The target is a plasmid stabilization system protein from Eubacteriales, or possibly one domain of it: MYQVDISPSANHILNMYTDFCVRDNGMECALRLLDSYDEKISFLEMQPKIGCSRLKYIPDKYRVLNFWPHLWFVFQIYEDSQVVKIEYIIDDRQNYGPFLR

The starting antibody Fv, numbered sequentially along each chain, is: VH: EVKLHQSGAELVNPGASVKISCKAPGYSSADNLMEWVKQRPGHGLEWIGEINLMSGDTNYNEKFKDKATFTADTSSNTAYMQLSSLTSDDSAVYYCAKDNFLYWGQGTTVTVSS VL: DIELTQSPSSMYASLGERVTITCKASQDVNDDLNWFQQKPGKSPKTLIYHADTLMDGVPSRFSGSGSGQDYSLIISSLEFEDMGIYYCLQNYDTPFTFGGGTKLELK

Computed backbone of the complex, before any changes:
């Protein structure tokens, strides 16, 4: 079972999108977003290799997993320490290529 | 291995349409994407495309973009594939698959009568 | 499109024999390669995902190896129930594509 760590950058994006949810669709939207987030974190704890390379502008060292409409975890698996590190959360409607290393 | 349930076999006339369903378990899975695959003897397996069950976004293999249409009912966790303007080339077994092809449906045989 | 070439297309093997099936991709697929088995009249059953990760409930005699463009499925000691057709699949880039299959028959 892996430990899942979220970067400060990814956590900030999560908070920003929960705020968008509240603004545009109300508190229930934000709660559903956070529930989906929690469910997918649980999957990463169990089977992180299910993640994929669907977003081609993402460097190959990362894997991605969709957790909300248009929002994806961008993560790495550290087998030696049994850690999954979520480095970014991205919106697939935006251009991230220059910023992902 | 028996988590995805597809609708039953179809015998249909040329030029008609058919709609195949694939129901995933009521609980959320690791991935929100449902894949569709065609299998014919002598032609192997072909990826038709995918639909995101949460967003409804689709991605079609260019070969099938004028043949297949995907929809989904998020509340019932069910994906649908409609095949239009059927010809004998559309006679095949159609599978749904989930979680990056880890789990497969039981298949739906479509037979287009001559 | 990424082309997957499986070898051999068919083979006979004896019980207890070590069997190796290969899959060569036309480009690097970054370990996004699955192996599945299909028995006559049955749906596919995934054995290996992400090149070398064994599905739960799959016997430990199955293993996967490889990287880049070259991947292998290995059965360390063939059992009677292992007869069927084996496919590789790349889920690296769309359109996702399949190998032509390897039919494994008891000698």
């Amino acid at each position: 079972m892996y430990q899942v760590d979220i970067s400060p950058s990814a956590n900030h994006i999560l908070n920003m999108y929960t705020d968008f949810c509240v603004r545009d669709n109300g508190m229930e939207c934000a709660l559903r977003l956070l529930d989906s987030y929690d469910e997918k974190i649980s999957f990463l704890e169990m089977q992180p290799k299910i993640g994929c390379s669907r977003l081609k502008y993402i460097p190959d060292k990362y894997r991605v997993l969709n957790f909300w409409p248009h929002l994806w975890f961008v993560f790495q698996i550290y087998e030696d320490s049994q850690v999954v590190k979520i480095e970014y959360i991205i919106d697939d409607r935006q251009n991230y290529g220059p910023f992902l290393r | 291995e028996v988590k995805l349930h597809q609708s039953g076999a179809e015998l249909v006339n040329p030029g008609a349409s058919v709609k195949i369903s694939c129901k995933a378990p009521g609980y959320s899975s690791a991935d929100n994407l449902m894949e569709w695959v065609k299998q014919r003897p002598g032609h192997g397996l072909e990826w038709i495309g995918e639909i995101n069950l949460m967003s409804g976004d689709t991605n079609y293999n260019e070969k099938f973009k004028d043949k297949a249409t995907f929809t989904a009912d998020t509340s019932s966790n069910t994906a649908y594939m409609q095949l239009s303007s059927l010809t004998s080339d559309d006679s095949a077994v159609y599978y749904c698959a989930k979680d990056n092809f880890l789990y497969w449906g039981q298949g739906t045989t479509v037979t287009v009568s001559s | 499109d990424i082309e997957l070439t499986q070898s051999p297309s068919s083979m006979y093997a004896s019980l207890g024999e070590r069997v190796t099936i290969t899959c060569k991709a036309s480009q690097d697929v970054n370990d996004d390669l699955n192996w599945f088995q299909q028995k006559p009249g049955k749906s596919p059953k995934t054995l290996i995902y992400h090149a070398d990760t064994l599905m739960d409930g799959v016997p430990s005699r199955f293993s996967g190896s490889g990287s880049g463009q070259d991947y292998s499925l290995i059965i360390s000691s063939l059992e009677f129930e292992d007869m069927g057709i084996y496919y590789c699949l790349q889920n690296y880039d769309t359109p996702f594509t399949f190998g032509g299959g390897t039919k494994l028959e008891l000698k």

All structures and binding effects described here are predicted by computation, not measured in a laboratory.

## Heavy-chain Ser29

When introduced into this binder, heavy-chain Ser29→Asp has essentially no effect on predicted binding. This CDR-H1 residue hydrogen-bonds to target Lys40 through its backbone, which aspartate can do equally well. The starting sequence remains the working design.

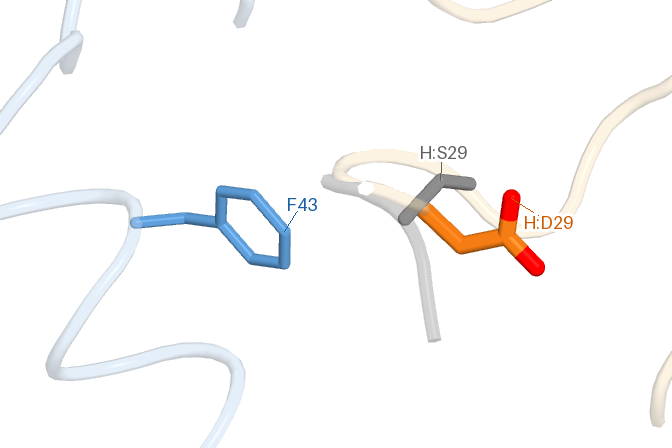
Heavy-chain Ser29→Asp is shown near target Phe43, with the old side chain gray, the new one orange and target residues blue. The close-ups each come from a single predicted structure, whose polar contacts are dashed; some don't hold up in repeat predictions, and the text doesn't count them.

## Heavy-chain Asn52

Given heavy-chain Asn52→Val, predicted binding drops. In CDR-H2, the asparagine hydrogen-bonds to target Asn66, whereas valine has no polar side-chain group and only grazes it. Contacts gained in CDR-H1 apparently do not compensate, and Asn52 stays.

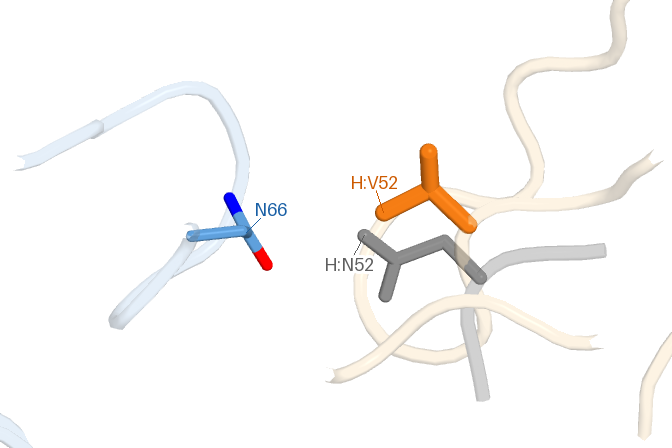
Heavy-chain Asn52→Val is shown with target Asn66.

## Heavy-chain Leu33

For the heavy-chain Leu33→Phe variant, predicted affinity rises. Leucine in CDR-H1 rests against target Arg54, and phenylalanine keeps that contact while reaching target Trp72. A broad aromatic face plausibly suits both the flat guanidinium group and the indole. Nearby, heavy-chain Asp31 gains a salt bridge to target Arg54, and heavy-chain Asn32 a hydrogen bond to the backbone of target Asn66. This becomes the working design.

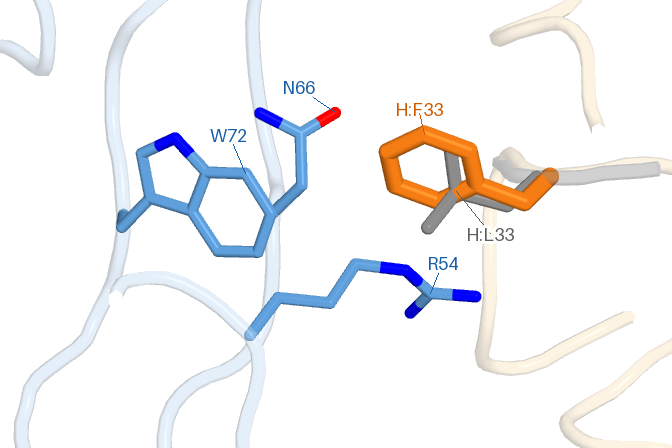
Heavy-chain Leu33→Phe is shown with target Arg54, Asn66 and Trp72.

## Heavy-chain Ser28

With heavy-chain Ser28→Arg, the binder is likely on par with the working design. The CDR-H1 serine has no steady contact here, while arginine lies against target Phe43 and hydrogen-bonds through its backbone to target Glu39. Light-chain Tyr92 meanwhile loses hold of target Lys56, which may offset the gain. The substitution is not kept.

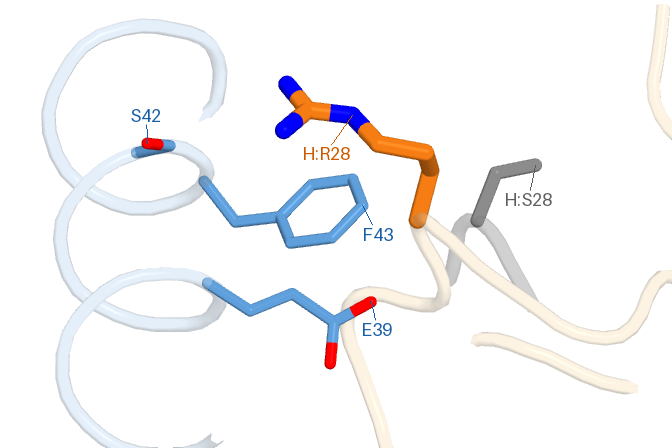
Heavy-chain Ser28→Arg is shown with target Glu39, Ser42 and Phe43.

## Light-chain Tyr49 and Asp52

Where light-chain Tyr49→Phe/Asp52→Asn is made, predicted affinity climbs. The framework ring at position 49 loses its hydroxyl and shifts from target Lys49 and Ile50 to target Gln47 and Lys49. Position 52, in CDR-L2, loses its charge but only brushes target Lys49 in either form. Elsewhere, heavy-chain Ser28 settles against target Phe43. Neither substitution is tested alone, so neither can take the credit, and both enter the working design.

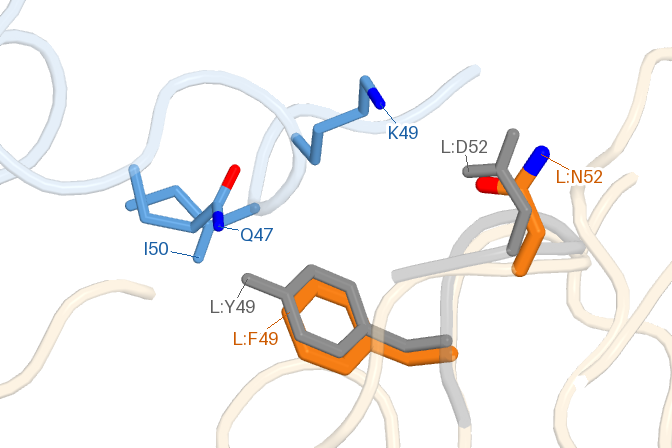
Light-chain Tyr49→Phe/Asp52→Asn is shown with target Gln47, Lys49 and Ile50.

## Light-chain Asp32

Light-chain Asp32→Val likely makes a much looser binder. The CDR-L1 carboxylate hydrogen-bonds to target Ser53 and forms a salt bridge with target Arg63. Valine can do neither and merely skims target Gly51, and heavy-chain Asn100 also loses its hydrogen bond to target Arg54. This polar, basic patch appears to need an acidic partner, so Asp32 is retained.

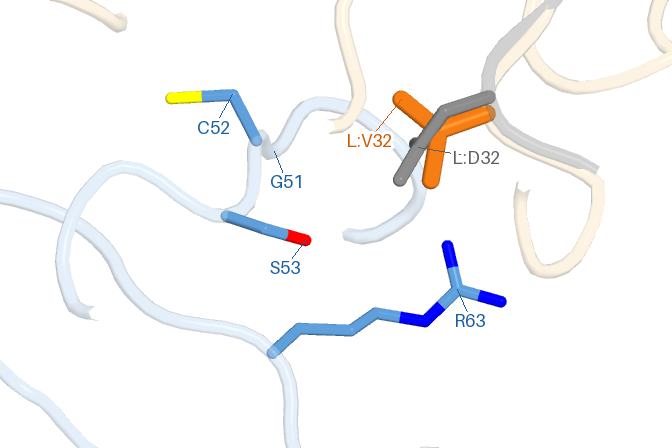
Light-chain Asp32→Val is shown with target Gly51, Cys52, Ser53 and Arg63.

## Heavy-chain Glu50

When introduced into the working design, heavy-chain Glu50→Pro impairs predicted binding. The CDR-H2 glutamate forms a salt bridge with target Arg54, which the short, uncharged proline hardly reaches. Losing that charge pairing is the probable cost, although proline may also strain the backbone. Glu50 stays.

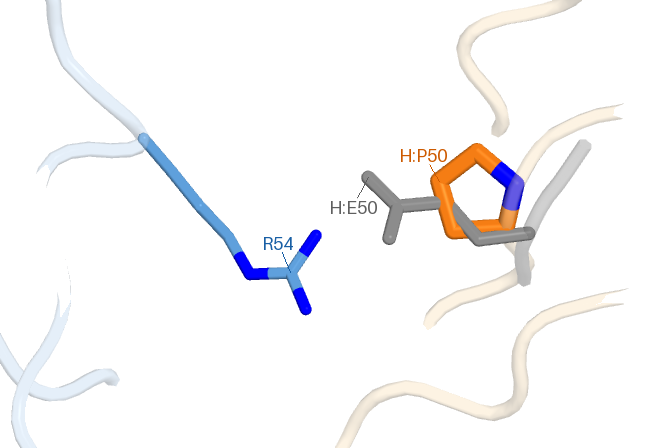
Heavy-chain Glu50→Pro is shown with target Arg54.

## Heavy-chain Ala30

Given heavy-chain Ala30→Thr, computed binding drops. The CDR-H1 alanine nestles against target Phe43 and Ile50, but threonine keeps only the Phe43 contact. Heavy-chain Ser28 also leaves target Phe43, and heavy-chain Ser29 loses its backbone bond to target Lys40. A branched, partly polar side chain seems to fit this hydrophobic spot poorly and unsettle the loop, and alanine is kept.

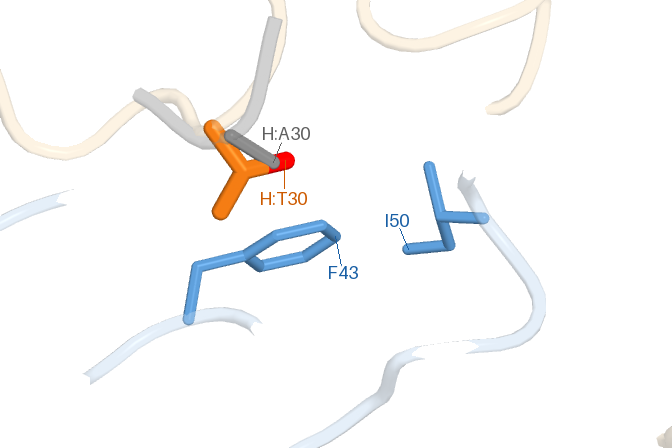
Heavy-chain Ala30→Thr is shown with target Phe43 and Ile50.

## Light-chain Tyr92 and phenylalanine

For the light-chain Tyr92→Phe variant, predicted affinity falls. The CDR-L3 tyrosine lies across target Ser53, Lys56 and Asp60, hydrogen-bonding to Asp60 and, through its own backbone, to Lys56. Phenylalanine touches only Ser53, and light-chain Asn30 stops packing against target Asp60. The hydroxyl thus appears to hold the ring in place, and the working design is unchanged.

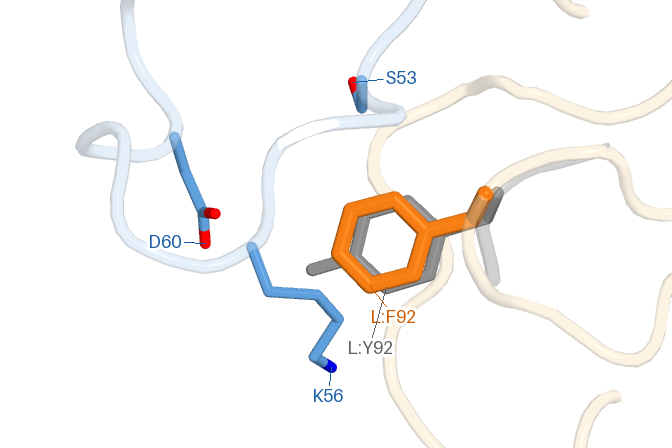
Light-chain Tyr92→Phe is shown with target Ser53, Lys56 and Asp60.

## Light-chain Tyr92 and leucine

With light-chain Tyr92→Leu, the binder is likely looser than the working design. Leucine gives up the contacts with target Lys56 and Asp60 and scarcely meets target Ser53. Both replacements lack the hydroxyl, which suggests that hydrophobic bulk is not enough here. Tyr92 remains.

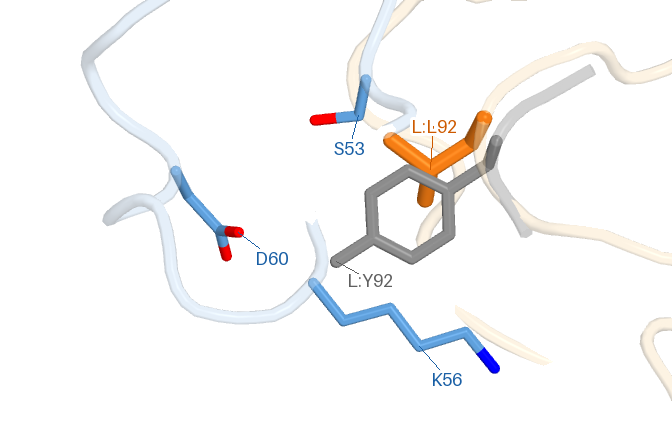
Light-chain Tyr92→Leu is shown with target Ser53, Lys56 and Asp60.

## Heavy-chain Asp57

Where heavy-chain Asp57→Glu is made, predicted affinity is preserved. The longer CDR-H2 side chain gains a hydrogen bond to target His70 but, like aspartate, sits close to the negative charge of target Asp92. The likely repulsion persists and the new bond brings no clear benefit, so the substitution is set aside.

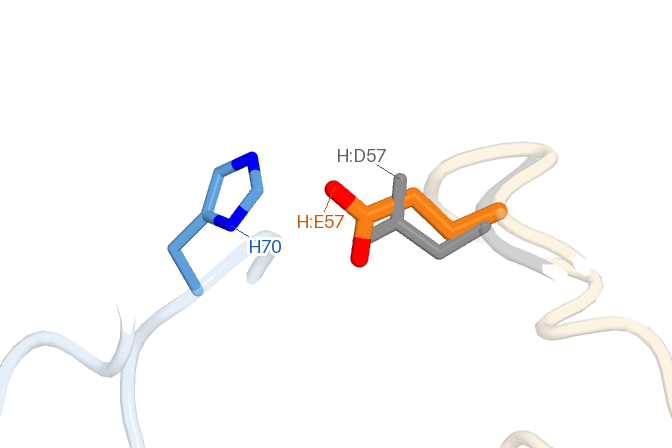
Heavy-chain Asp57→Glu is shown with target His70.

## Heavy-chain Ser28 revisited

Heavy-chain Ser28→Ile likely makes a tighter binder. In the working design, the serine now hydrogen-bonds to target Glu39 and lies against it and target Phe43. Isoleucine makes no steady contact, while neighboring heavy-chain Ser29 takes over the bond to Glu39. The contacts do not readily explain the gain, which may reflect a shift of the loop. Ile28 joins the working design.

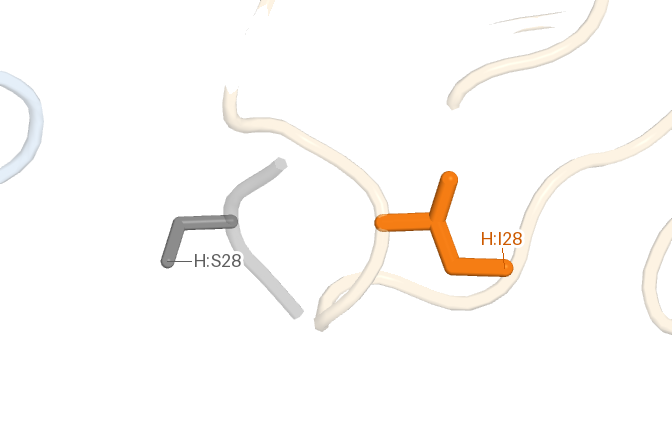
Heavy-chain Ser28→Ile is shown with the old binder laid onto the new pose and no target residue close enough to draw.

## Heavy-chain Asp31 and Phe33

When introduced together, heavy-chain Asp31→Glu/Phe33→Gly severely impairs predicted binding. Glutamate keeps the charge but lies against target Leu65 instead of pairing with target Arg54. Glycine removes the ring that covers target Arg54 and Trp72, and light-chain Tyr92 loses contact with target Ser53 and Lys56. Both substitutions strip partners from Arg54, but their shares of the loss cannot be separated. Neither is kept.

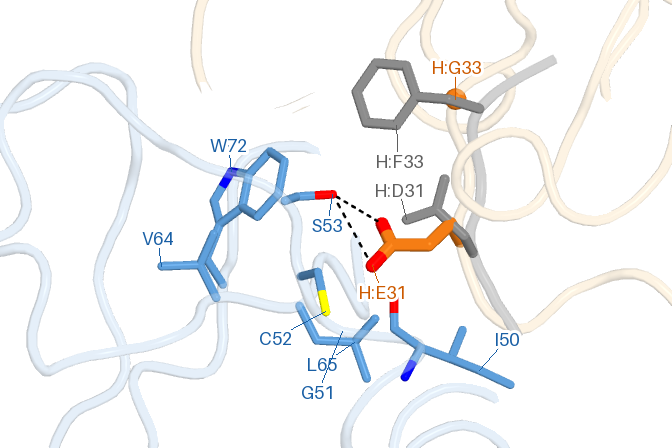
Heavy-chain Asp31→Glu/Phe33→Gly is shown with target Ile50, Gly51, Cys52, Ser53, Val64, Leu65 and Trp72.

## Heavy-chain Asp99 and light-chain Phe49

Given heavy-chain Asp99→Tyr/light-chain Phe49→Asn, predicted binding drops sharply. In CDR-H3, an aspartate that just brushes target Ile50 becomes a ring against target Phe43. The light-chain asparagine trades packing on target Gln47 and Lys49 for a hydrogen bond to the Lys49 backbone and contact with Ile50.

Meanwhile, heavy-chain Ser29, Ala30 and Asp31 lose their respective contacts with target Lys40, Ile50 and Arg54. The tyrosine may crowd CDR-H1, though either substitution could be responsible. The working design takes neither.

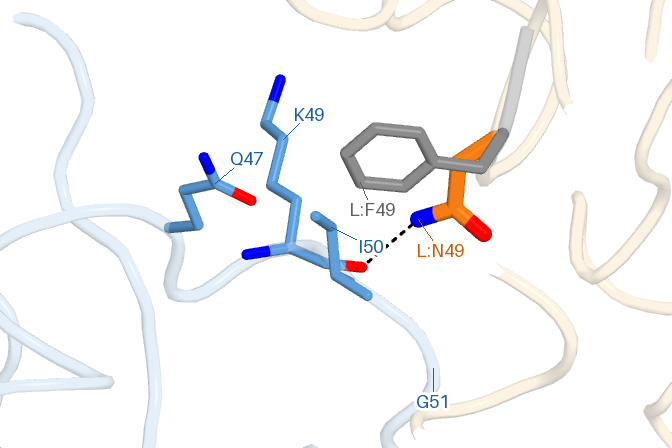
Light-chain Phe49→Asn is shown with target Gln47, Lys49, Ile50 and Gly51.

## Heavy-chain Asp31

For the heavy-chain Asp31→Phe variant, predicted affinity falls steeply. The ring packs against target Cys52, Arg54 and Leu65, but the salt bridge to Arg54 is gone, as are the hydrogen bonds from heavy-chain Ser29 to target Glu39 and Lys40. Together with the glutamate-containing design, this suggests that the site suits a short acidic side chain. Asp31 stays.

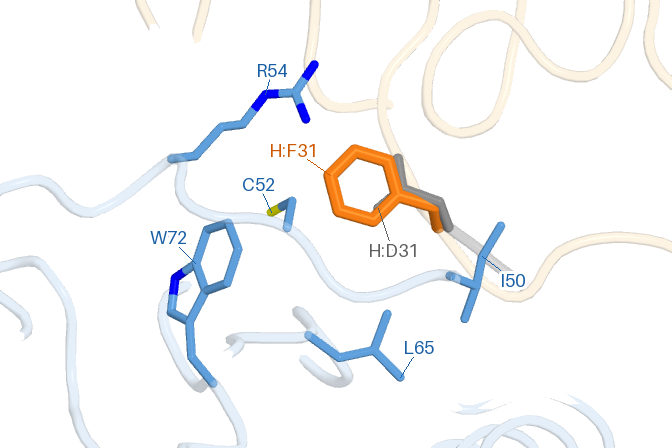
Heavy-chain Asp31→Phe is shown with target Ile50, Cys52, Arg54, Leu65 and Trp72.

## Heavy-chain Met54

With heavy-chain Met54→Ile, the binder is likely about as tight as the working design. Both side chains rest on target Trp68 and Pro69, so this CDR-H2 position appears to accept either hydrophobic shape. Methionine is retained.

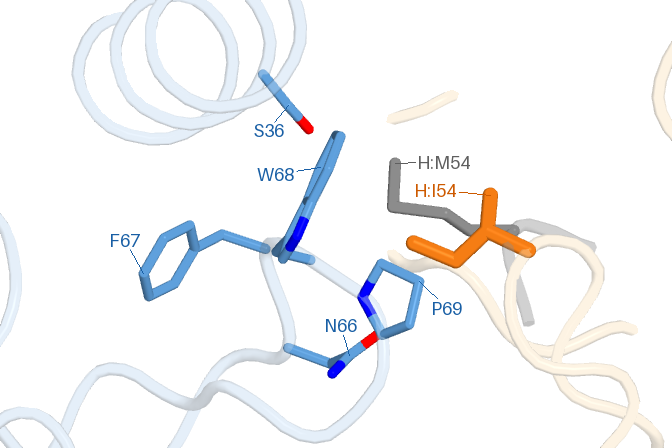
Heavy-chain Met54→Ile is shown with target Ser36, Asn66, Phe67, Trp68 and Pro69.

## What the target favors

The best design carries heavy-chain Ser28→Ile/Leu33→Phe and light-chain Tyr49→Phe/Asp52→Asn. It has a confidently modelled interface and is predicted to bind far better than the starting antibody.

Its sequence is: VH: EVKLHQSGAELVNPGASVKISCKAPGYISADNFMEWVKQRPGHGLEWIGEINLMSGDTNYNEKFKDKATFTADTSSNTAYMQLSSLTSDDSAVYYCAKDNFLYWGQGTTVTVSS VL: DIELTQSPSSMYASLGERVTITCKASQDVNDDLNWFQQKPGKSPKTLIFHANTLMDGVPSRFSGSGSGQDYSLIISSLEFEDMGIYYCLQNYDTPFTFGGGTKLELK

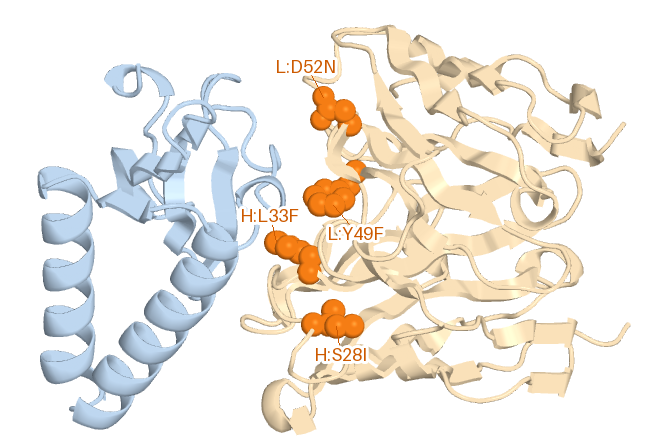
The final complex is shown with the target pale blue, the binder pale orange and the side chains that differ from the start as orange spheres.

The predictions favor surrounding target Arg54 with the acidic heavy-chain Asp31, Glu35 and Glu50, a hydrogen bond from heavy-chain Asn100, and an aromatic heavy-chain Phe33 that also reaches target Trp72. They favor an acid at light-chain 32 for target Ser53 and Arg63, tyrosine at light-chain 92 for target Lys56 and Asp60, and asparagine at heavy-chain 52 for target Asn66. A small alanine at heavy-chain 30 suits target Phe43 and Ile50. Light-chain Phe49 and Asn52 are favored as a pair, and heavy-chain Ile28 is favored without a steady contact of its own.

Heavy-chain positions 29, 54 and 57 tolerate the replacements tried. The predictions argue against enlarging heavy-chain Ala30, removing the hydroxyl of light-chain Tyr92, and above all trading a salt bridge to target Arg54 or Arg63 for a nonpolar side chain, even one that adds packing.